Scientist: The starting design is an antibody Fv against thioredoxin from Streptosporangiales.

Target: MSTAIATTDTFDELINGDLPVLVEFGAVWCGPCRMIEPVLEEMSVEYADRLRVAKIDVDEHPEIAMRYGALSVPTLILFKDGEQIRRTVGARPKRQLLKALEGGF

Starting design: VH: EVQLVESGGGLVQPGGSLRLSCAASGFTFDISIMHWVRQAPGKGLEWVAYIITKTGSTYYADSVKGRFTISADTSKNTAYLQMNSLRAEDTAVYYCARTEVDEDTSNLTIVYWGQGTLVTVSS VL: DIQMTQSPSSLSASVGDRVTITCRASQSIDNPLAWYQQKPGKAPKLLIYSDDELESGVPSRFSGSRSGTDFTLTISSLQPEDFATYYCQQSTIFTITFGQGTKVEIK

Computed backbone of the complex, before any changes:
Amino acid sequence: MSTAIATTDTFDELINGDLPVLVEFGAVWCGPCRMIEPVLEEMSVEYADRLRVAKIDVDEHPEIAMRYGALSVPTLILFKDGEQIRRTVGARPKRQLLKALEGGF
Amino acid sequence: EVQLVESGGGLVQPGGSLRLSCAASGFTFDISIMHWVRQAPGKGLEWVAYIITKTGSTYYADSVKGRFTISADTSKNTAYLQMNSLRAEDTAVYYCARTEVDEDTSNLTIVYWGQGTLVTVSS
Amino acid sequence: DIQMTQSPSSLSASVGDRVTITCRASQSIDNPLAWYQQKPGKAPKLLIYSDDELESGVPSRFSGSRSGTDFTLTISSLQPEDFATYYCQQSTIFTITFGQGTKVEIK
């Protein structure tokens, strides 16, 4: 399962789906955002049965970024049943990211 | 070497229009974050607008929304500021500026500044 | 919107003095802060990025720090070339805000 691309039109359906969703708020100019992409892709495959992984571009979809307070990049937010349950800011090694998300999926 | 050269400043009457240009060199323009920042005489710095040249996304300070338009032409390595409905409070030195985009970039810190072009809005 | 309140607005100091300039954010921010130096008739020059990182070529007498909503620029031993106006800058992915500036003058 690969990382999905979220947009304003698809975001609400995505976060209200059957599985928890880890969303990366990023930008094309964001170097650290590119650094964590391999980790997110690994997670999207490894945890495909219990986690969905998505990205959203904050410059293309500023209204979504503002709604969830994602005012820096990268920001990762774990949603379950449409609600934010975990949040971390910045690019982190996989172990630290999994620690920040512990218990959410 | 990064260079930013502003032009197009001058004297204009209230309600008038003016177009500023920023000729850029020394970096890849199409993946750049370009700003305009202004400074009224004897006053502090005020951010005006920025454009992300790769996507064309733009952002504006509340004080200029609806009146100013930032744009870029990647084929000419040039950013522009179209200023309409000018007011006396728009009188300032206008700086072109750039956020450096490299593998570590995660914020909009301005690194490179032009020398500025003066815009005077007066009867 | 996040407001940056910079203090003091001006100060007088002697060569060799320790100088401290503060920017206060109106609310807690995750975004890093930058500091600029501007001399009369010149464009601003980046001094500090990411709260406390010195830009290339900036003397080590300059330092930055963060504590909560307070961000501090310190000049440990003021030199004649440091008489200038200093600005902080914060940014979200949507807006950029400068402090009002602090003019450092020779006593």

How does it sit?

Colleague: Every structure and outcome here is a computed prediction rather than an assay result. Numbering runs sequentially along each chain, with H: for heavy, L: for light and no prefix for the target.

The target's loop residue W29 is surrounded by H:I33, H:I52, H:V101, H:T105, H:L108 and L:I93. H:Y59 hydrogen-bonds to D59, while H:T105 and L:I93 make backbone hydrogen bonds with G31 and L71. L:F94 rests against L71 and the helical residues P62, A65 and M66.

Scientist: What happens in the opening round, with H:E103N in CDR-H3?

Colleague: Predicted affinity decreases. The glutamate only grazes G31, P32 and R34, yet with asparagine there is no reliable pose. Losing a negative charge near R34 may be the reason.

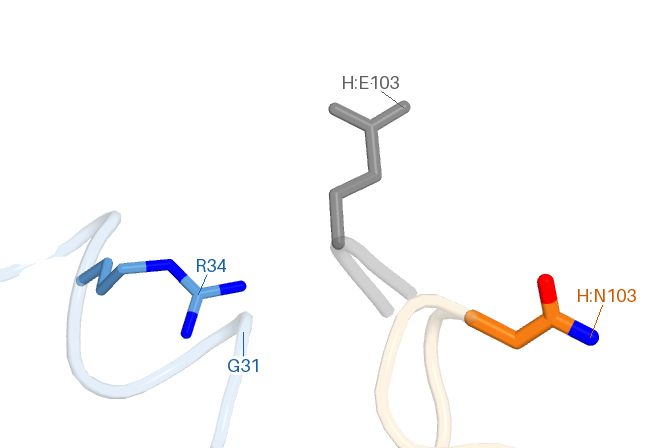
H:E103N is overlaid on the earlier pose near G31 and R34, with the old side chain gray, the new one orange and target residues blue. The close-ups each come from a single predicted structure, whose polar contacts are dashed; some don't hold up in repeat predictions, and the text doesn't count them.

Scientist: And H:S57H, in CDR-H2?

Colleague: That is expected to enhance affinity, and it becomes the baseline. Serine hardly reaches D59, whereas histidine lies against D59 and E60 and hydrogen-bonds to E60. A longer side chain that donates hydrogen bonds seems to suit this acidic loop.

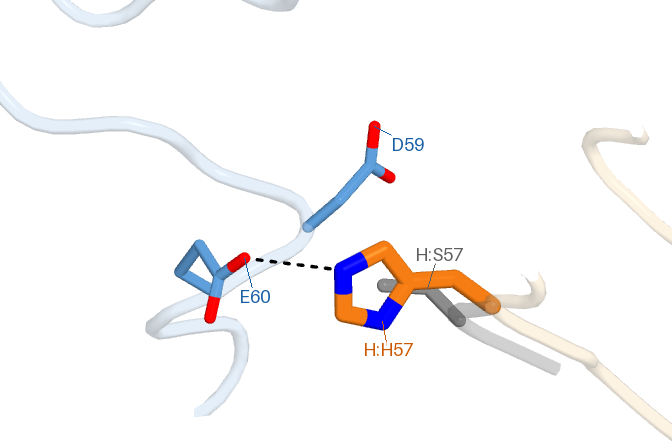
H:S57H is shown with target D59 and E60.

Scientist: What about H:D102V/L:T92Y?

Colleague: Predicted affinity decreases sharply, and no dependable pose emerges. H:D102 skims G31 and R34 in the baseline, and L:T92 sits against L71. Lost charge or a crowding tyrosine could be responsible, but the pair can't separate them.

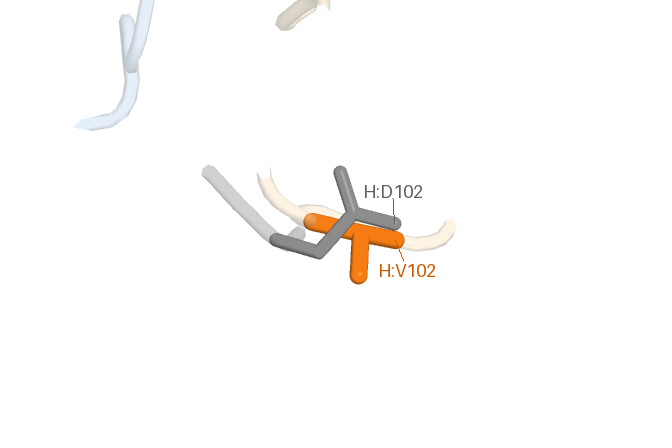
H:D102V is overlaid on the earlier pose, with no target residue near enough to draw.

Scientist: How does H:I52K/H:D104G fare?

Colleague: It is expected to reduce affinity greatly. H:I52 normally contacts W29 and D59, and H:D104 brushes P32; the variant can't be placed with confidence. Lysine may put a charge into nonpolar packing, or glycine may loosen CDR-H3.

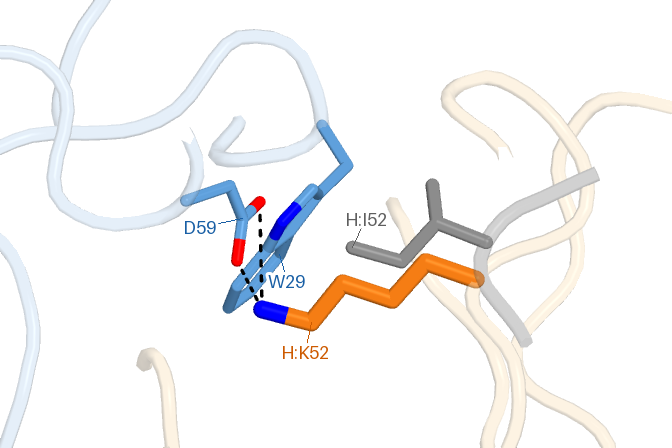
H:I52K appears with target W29 and D59.

Scientist: Next is H:Y59E/H:D102E.

Colleague: There is a large decrease in predicted affinity, with the pose uncertain. Glutamate at H:59 replaces a hydrogen-bond donor to D59 with a potentially repelling charge. The longer acid at H:102, near G31 and R34, could also contribute.

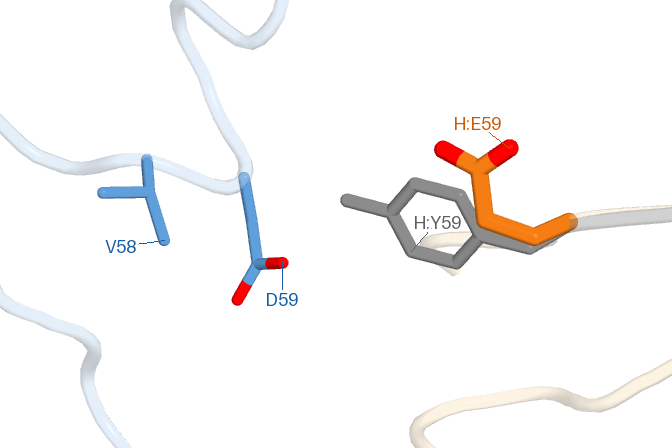
H:Y59E is laid onto the earlier pose beside target V58 and D59.

Scientist: And H:I33G/L:F94T?

Colleague: Predicted affinity decreases steeply, again without a trustworthy pose. The changes remove the isoleucine against W29 and the ring against P62, A65, M66 and L71. Both probably sacrifice hydrophobic packing, in unknown shares.

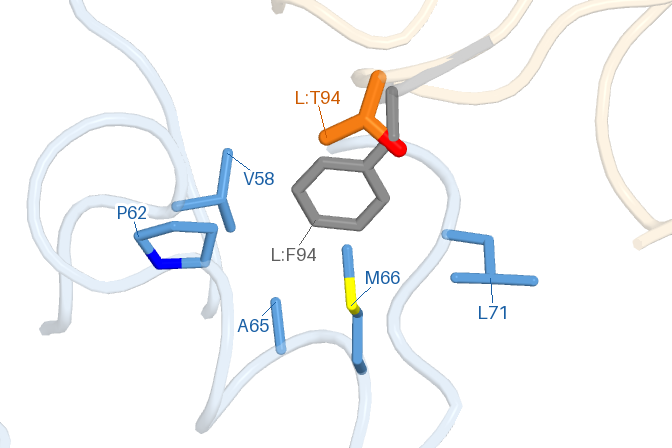
L:F94T is laid onto the earlier pose with target V58, P62, A65, M66 and L71.

Scientist: What does H:D30S/H:V111D do?

Colleague: Predicted affinity increases, so both join H:S57H in the baseline. Neither position, in CDR-H1 and CDR-H3 respectively, touches the target consistently before or after. Elsewhere, H:K54 now settles against V28. The loops may shift, but the contacts don't reveal how, or which change matters.

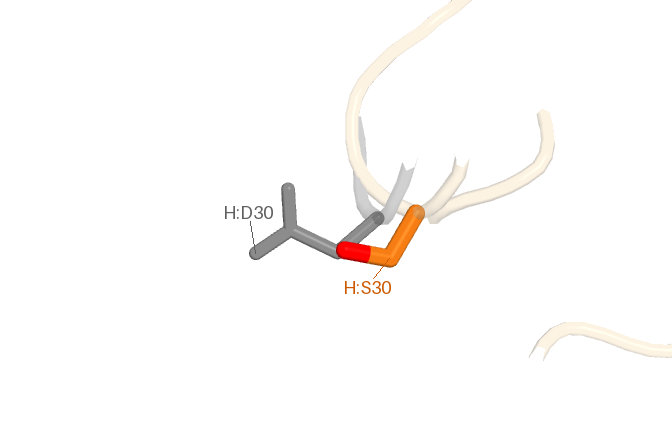
H:D30S is shown, with no target residue close enough to draw.

Scientist: Then H:D102G/L:D30G?

Colleague: This pair is expected to reduce affinity. Glycine at H:102 keeps faint contact with W29 and G31 but loses R34. In CDR-L1, glycine gives up the aspartate's contact with V89, on a target strand. Either loss, or extra loop flexibility, might explain it.

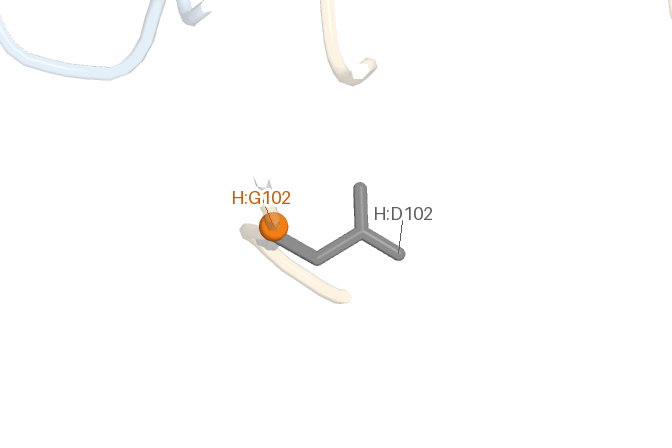
H:D102G is shown, with no target residue within drawing range.

Scientist: How about H:T55E?

Colleague: Predicted affinity decreases. Both residues lean on V28, but glutamate brings a negative charge close to E60, so repulsion is the likely cost.

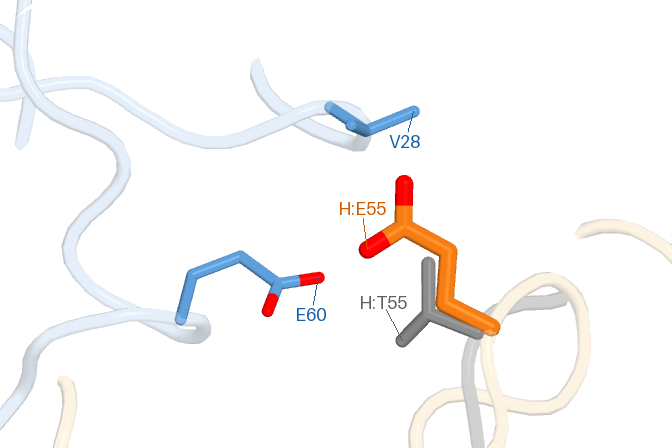
H:T55E is pictured with target V28 and E60.

Scientist: What comes of H:I33V?

Colleague: It is expected to reduce affinity substantially. Valine is just one carbon smaller, yet it no longer holds contact with W29. This CDR-H1 position appears to need isoleucine's reach.

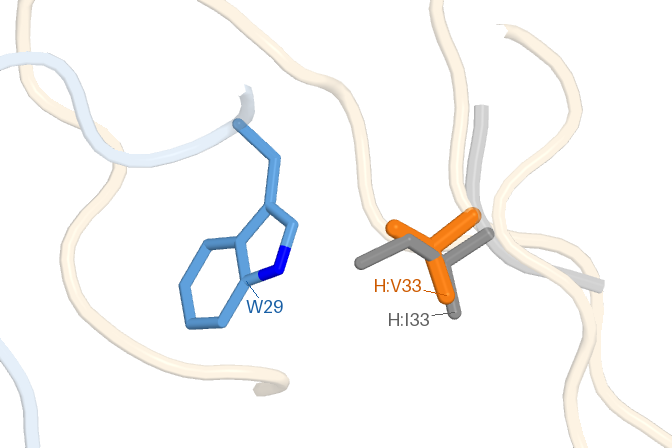
H:I33V is pictured with target W29.

Scientist: And H:Y59R?

Colleague: A decrease in predicted affinity. Arginine might seem a natural partner for D59, but it loses tyrosine's hydrogen bond and merely brushes P62 and M66. Opposite charge apparently can't substitute for placement.

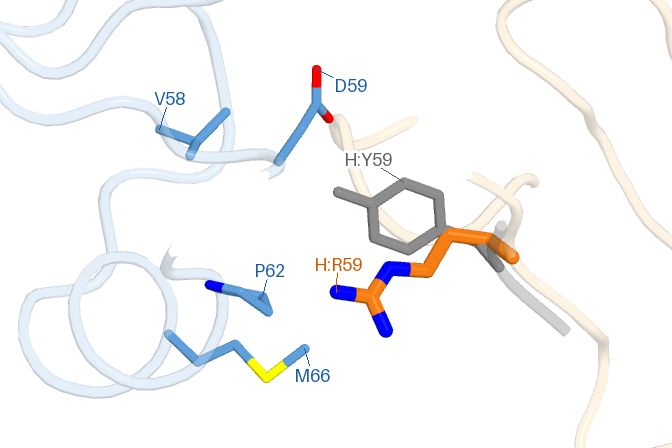
H:Y59R is shown among target V58, D59, P62 and M66.

Scientist: What about H:T105Q/H:S106N, in CDR-H3?

Colleague: Predicted affinity is essentially unchanged, and the baseline stays. Glutamine keeps the backbone bond to G31 but loses the packing on W29. Asparagine keeps P32 and adds contact with V73, including a hydrogen bond to its backbone. Gain and loss may cancel.

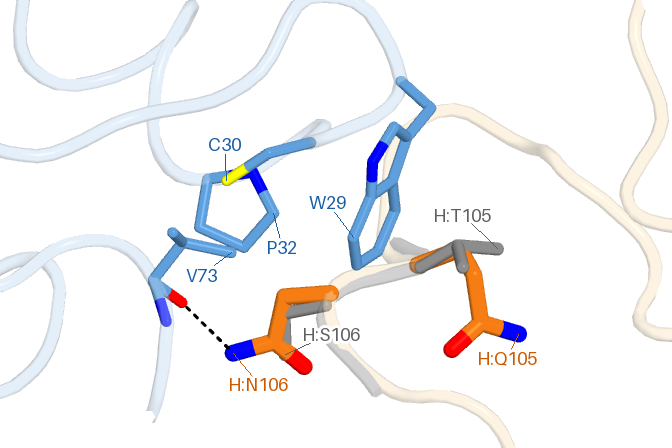
H:T105Q and H:S106N appear with target W29, C30, P32 and V73.

Scientist: Next comes H:I52V/H:Y59L.

Colleague: Together they are expected to reduce affinity. Valine still meets W29, but leucine can't hydrogen-bond to D59 and makes no lasting contact. H:H57 gains a bond to D59 while losing its packing on E60. The missing tyrosine is a plausible cause, though valine isn't cleared.

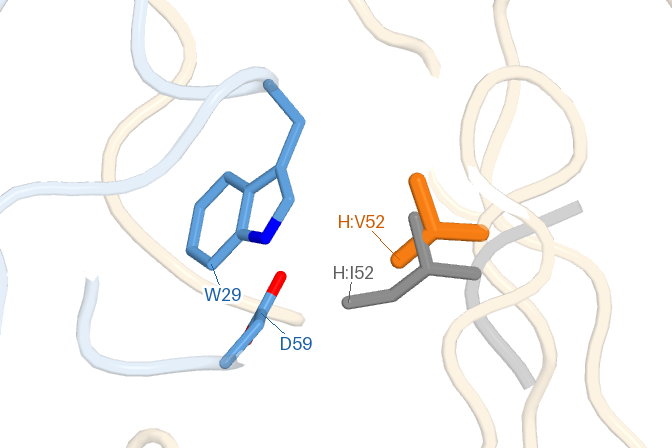
H:I52V appears with target W29 and D59.

Scientist: What if serine returns, with H:H57S?

Colleague: Predicted affinity decreases markedly. Histidine's packing on D59 and E60 disappears, along with its hydrogen bonds to E60 and the D59 backbone. Serine only grazes D59, which supports the idea that reach matters here.

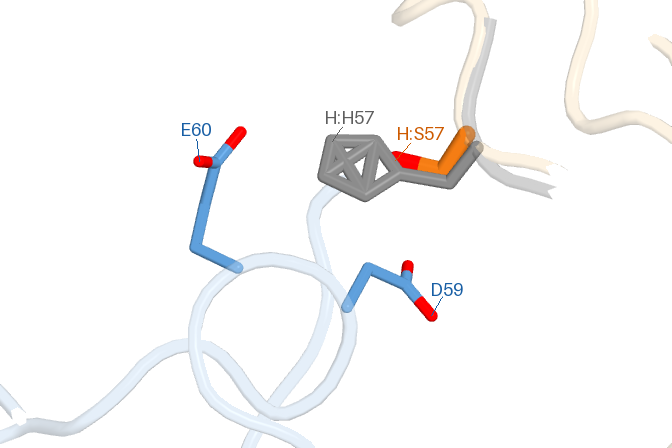
H:H57S is drawn with target D59 and E60.

Scientist: And H:Y59M?

Colleague: That is expected to reduce affinity greatly. Methionine has no hydroxyl to offer D59 and finds no stable contact in exchange.

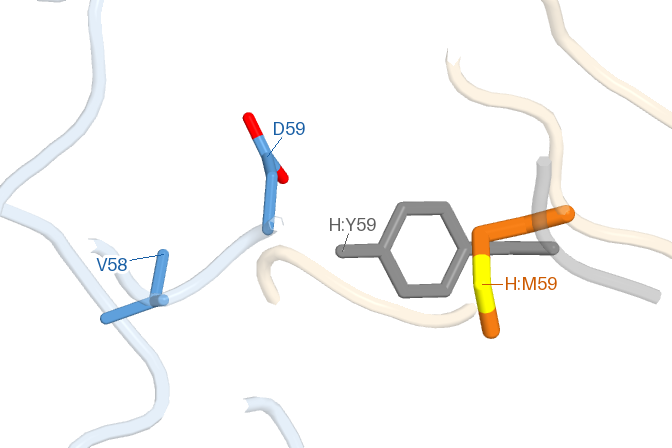
H:Y59M is drawn with target V58 and D59.

Scientist: How does H:I33T/H:N107S do?

Colleague: Predicted affinity decreases by a wide margin. Threonine loses W29, as valine did, while H:107 touches W29 only lightly with either residue. That points toward H:33, although this round doesn't isolate it.

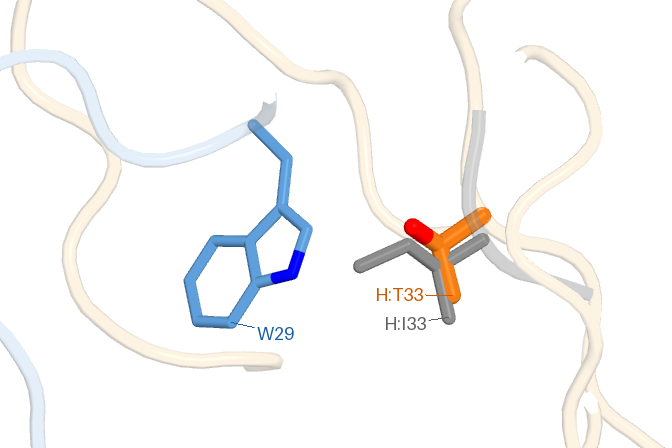
H:I33T is shown beside target W29.

Scientist: What about H:Y59F/L:D30W?

Colleague: The decrease in predicted affinity is large. Phenylalanine rests against D59 but lacks the hydroxyl to bond with it. Tryptophan keeps contact with V89 while adding bulk and removing a charge. The lost bond fits earlier rounds, but either change could contribute.

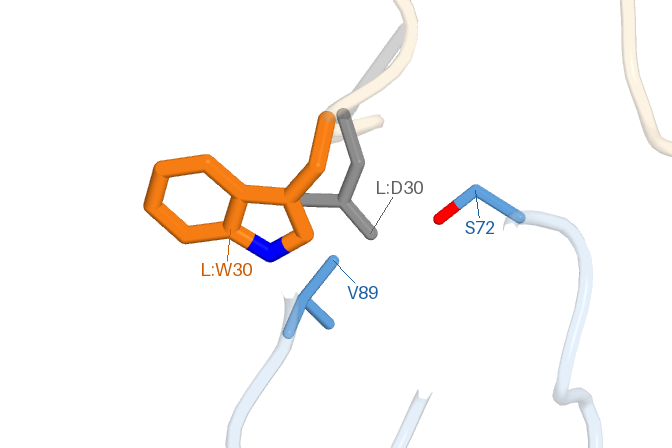
L:D30W is shown beside target S72 and V89.

Scientist: And H:Y59N/H:D104W?

Colleague: It is expected to reduce affinity. Asparagine, though polar, is probably too short to bond with D59. Tryptophan trades a glancing touch on P32 for packing on M35, and whatever that offers, the pair falls short of the baseline.

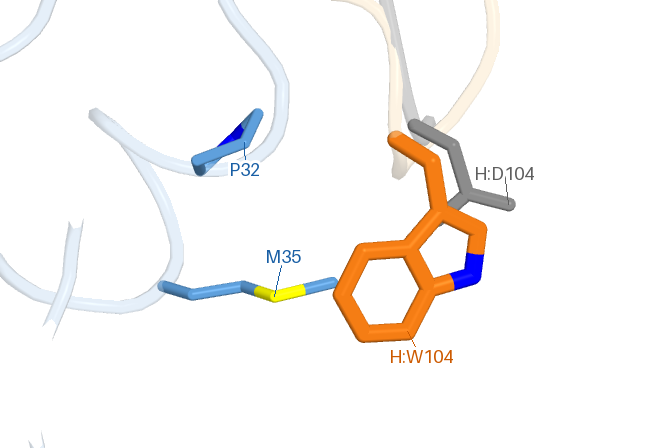
H:D104W is shown with target P32 and M35.

Scientist: Which design is best overall?

Colleague: The one carrying H:D30S/H:S57H/H:V111D. Its predicted affinity is far higher than the start's, with moderate confidence in the modelled interface.

Final design: VH: EVQLVESGGGLVQPGGSLRLSCAASGFTFSISIMHWVRQAPGKGLEWVAYIITKTGHTYYADSVKGRFTISADTSKNTAYLQMNSLRAEDTAVYYCARTEVDEDTSNLTIDYWGQGTLVTVSS VL: DIQMTQSPSSLSASVGDRVTITCRASQSIDNPLAWYQQKPGKAPKLLIYSDDELESGVPSRFSGSRSGTDFTLTISSLQPEDFATYYCQQSTIFTITFGQGTKVEIK

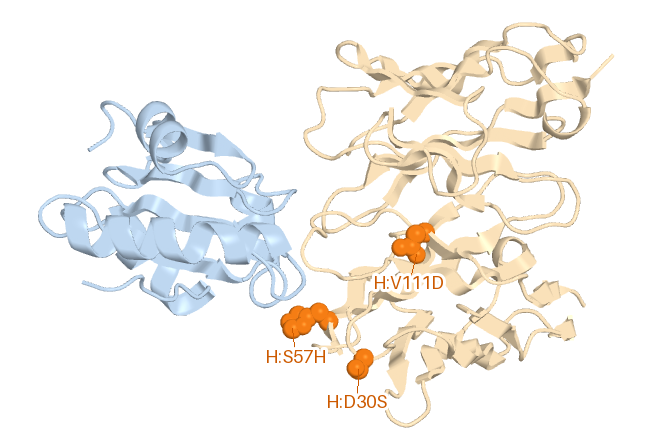
The whole final complex has the target in pale blue, the binder in pale orange and side chains that differ from the start as orange spheres.

Scientist: So what does this target want from a binder?

Colleague: The predictions favor close, largely nonpolar packing around W29, especially from isoleucine at H:33, supported by H:I52, H:V101, H:L108 and L:I93. They keep L:F94 on the patch around M66 and L71, though it is never changed alone, and retain the backbone bonds to G31 and L71.

At the acidic D59 and E60 loop, they favor well-placed hydrogen-bond donors: histidine at H:57 and tyrosine at H:59. They also favor glutamate at H:103, which forms a salt bridge with R34 in the final model. The H:D30S/H:V111D pair helps without steady contact, while H:105 and H:106 tolerate the one polar pair tried.

The predictions disfavor shrinking H:33 or H:57, replacing H:Y59 with any residue tried, and putting a negative charge at H:55 beside E60.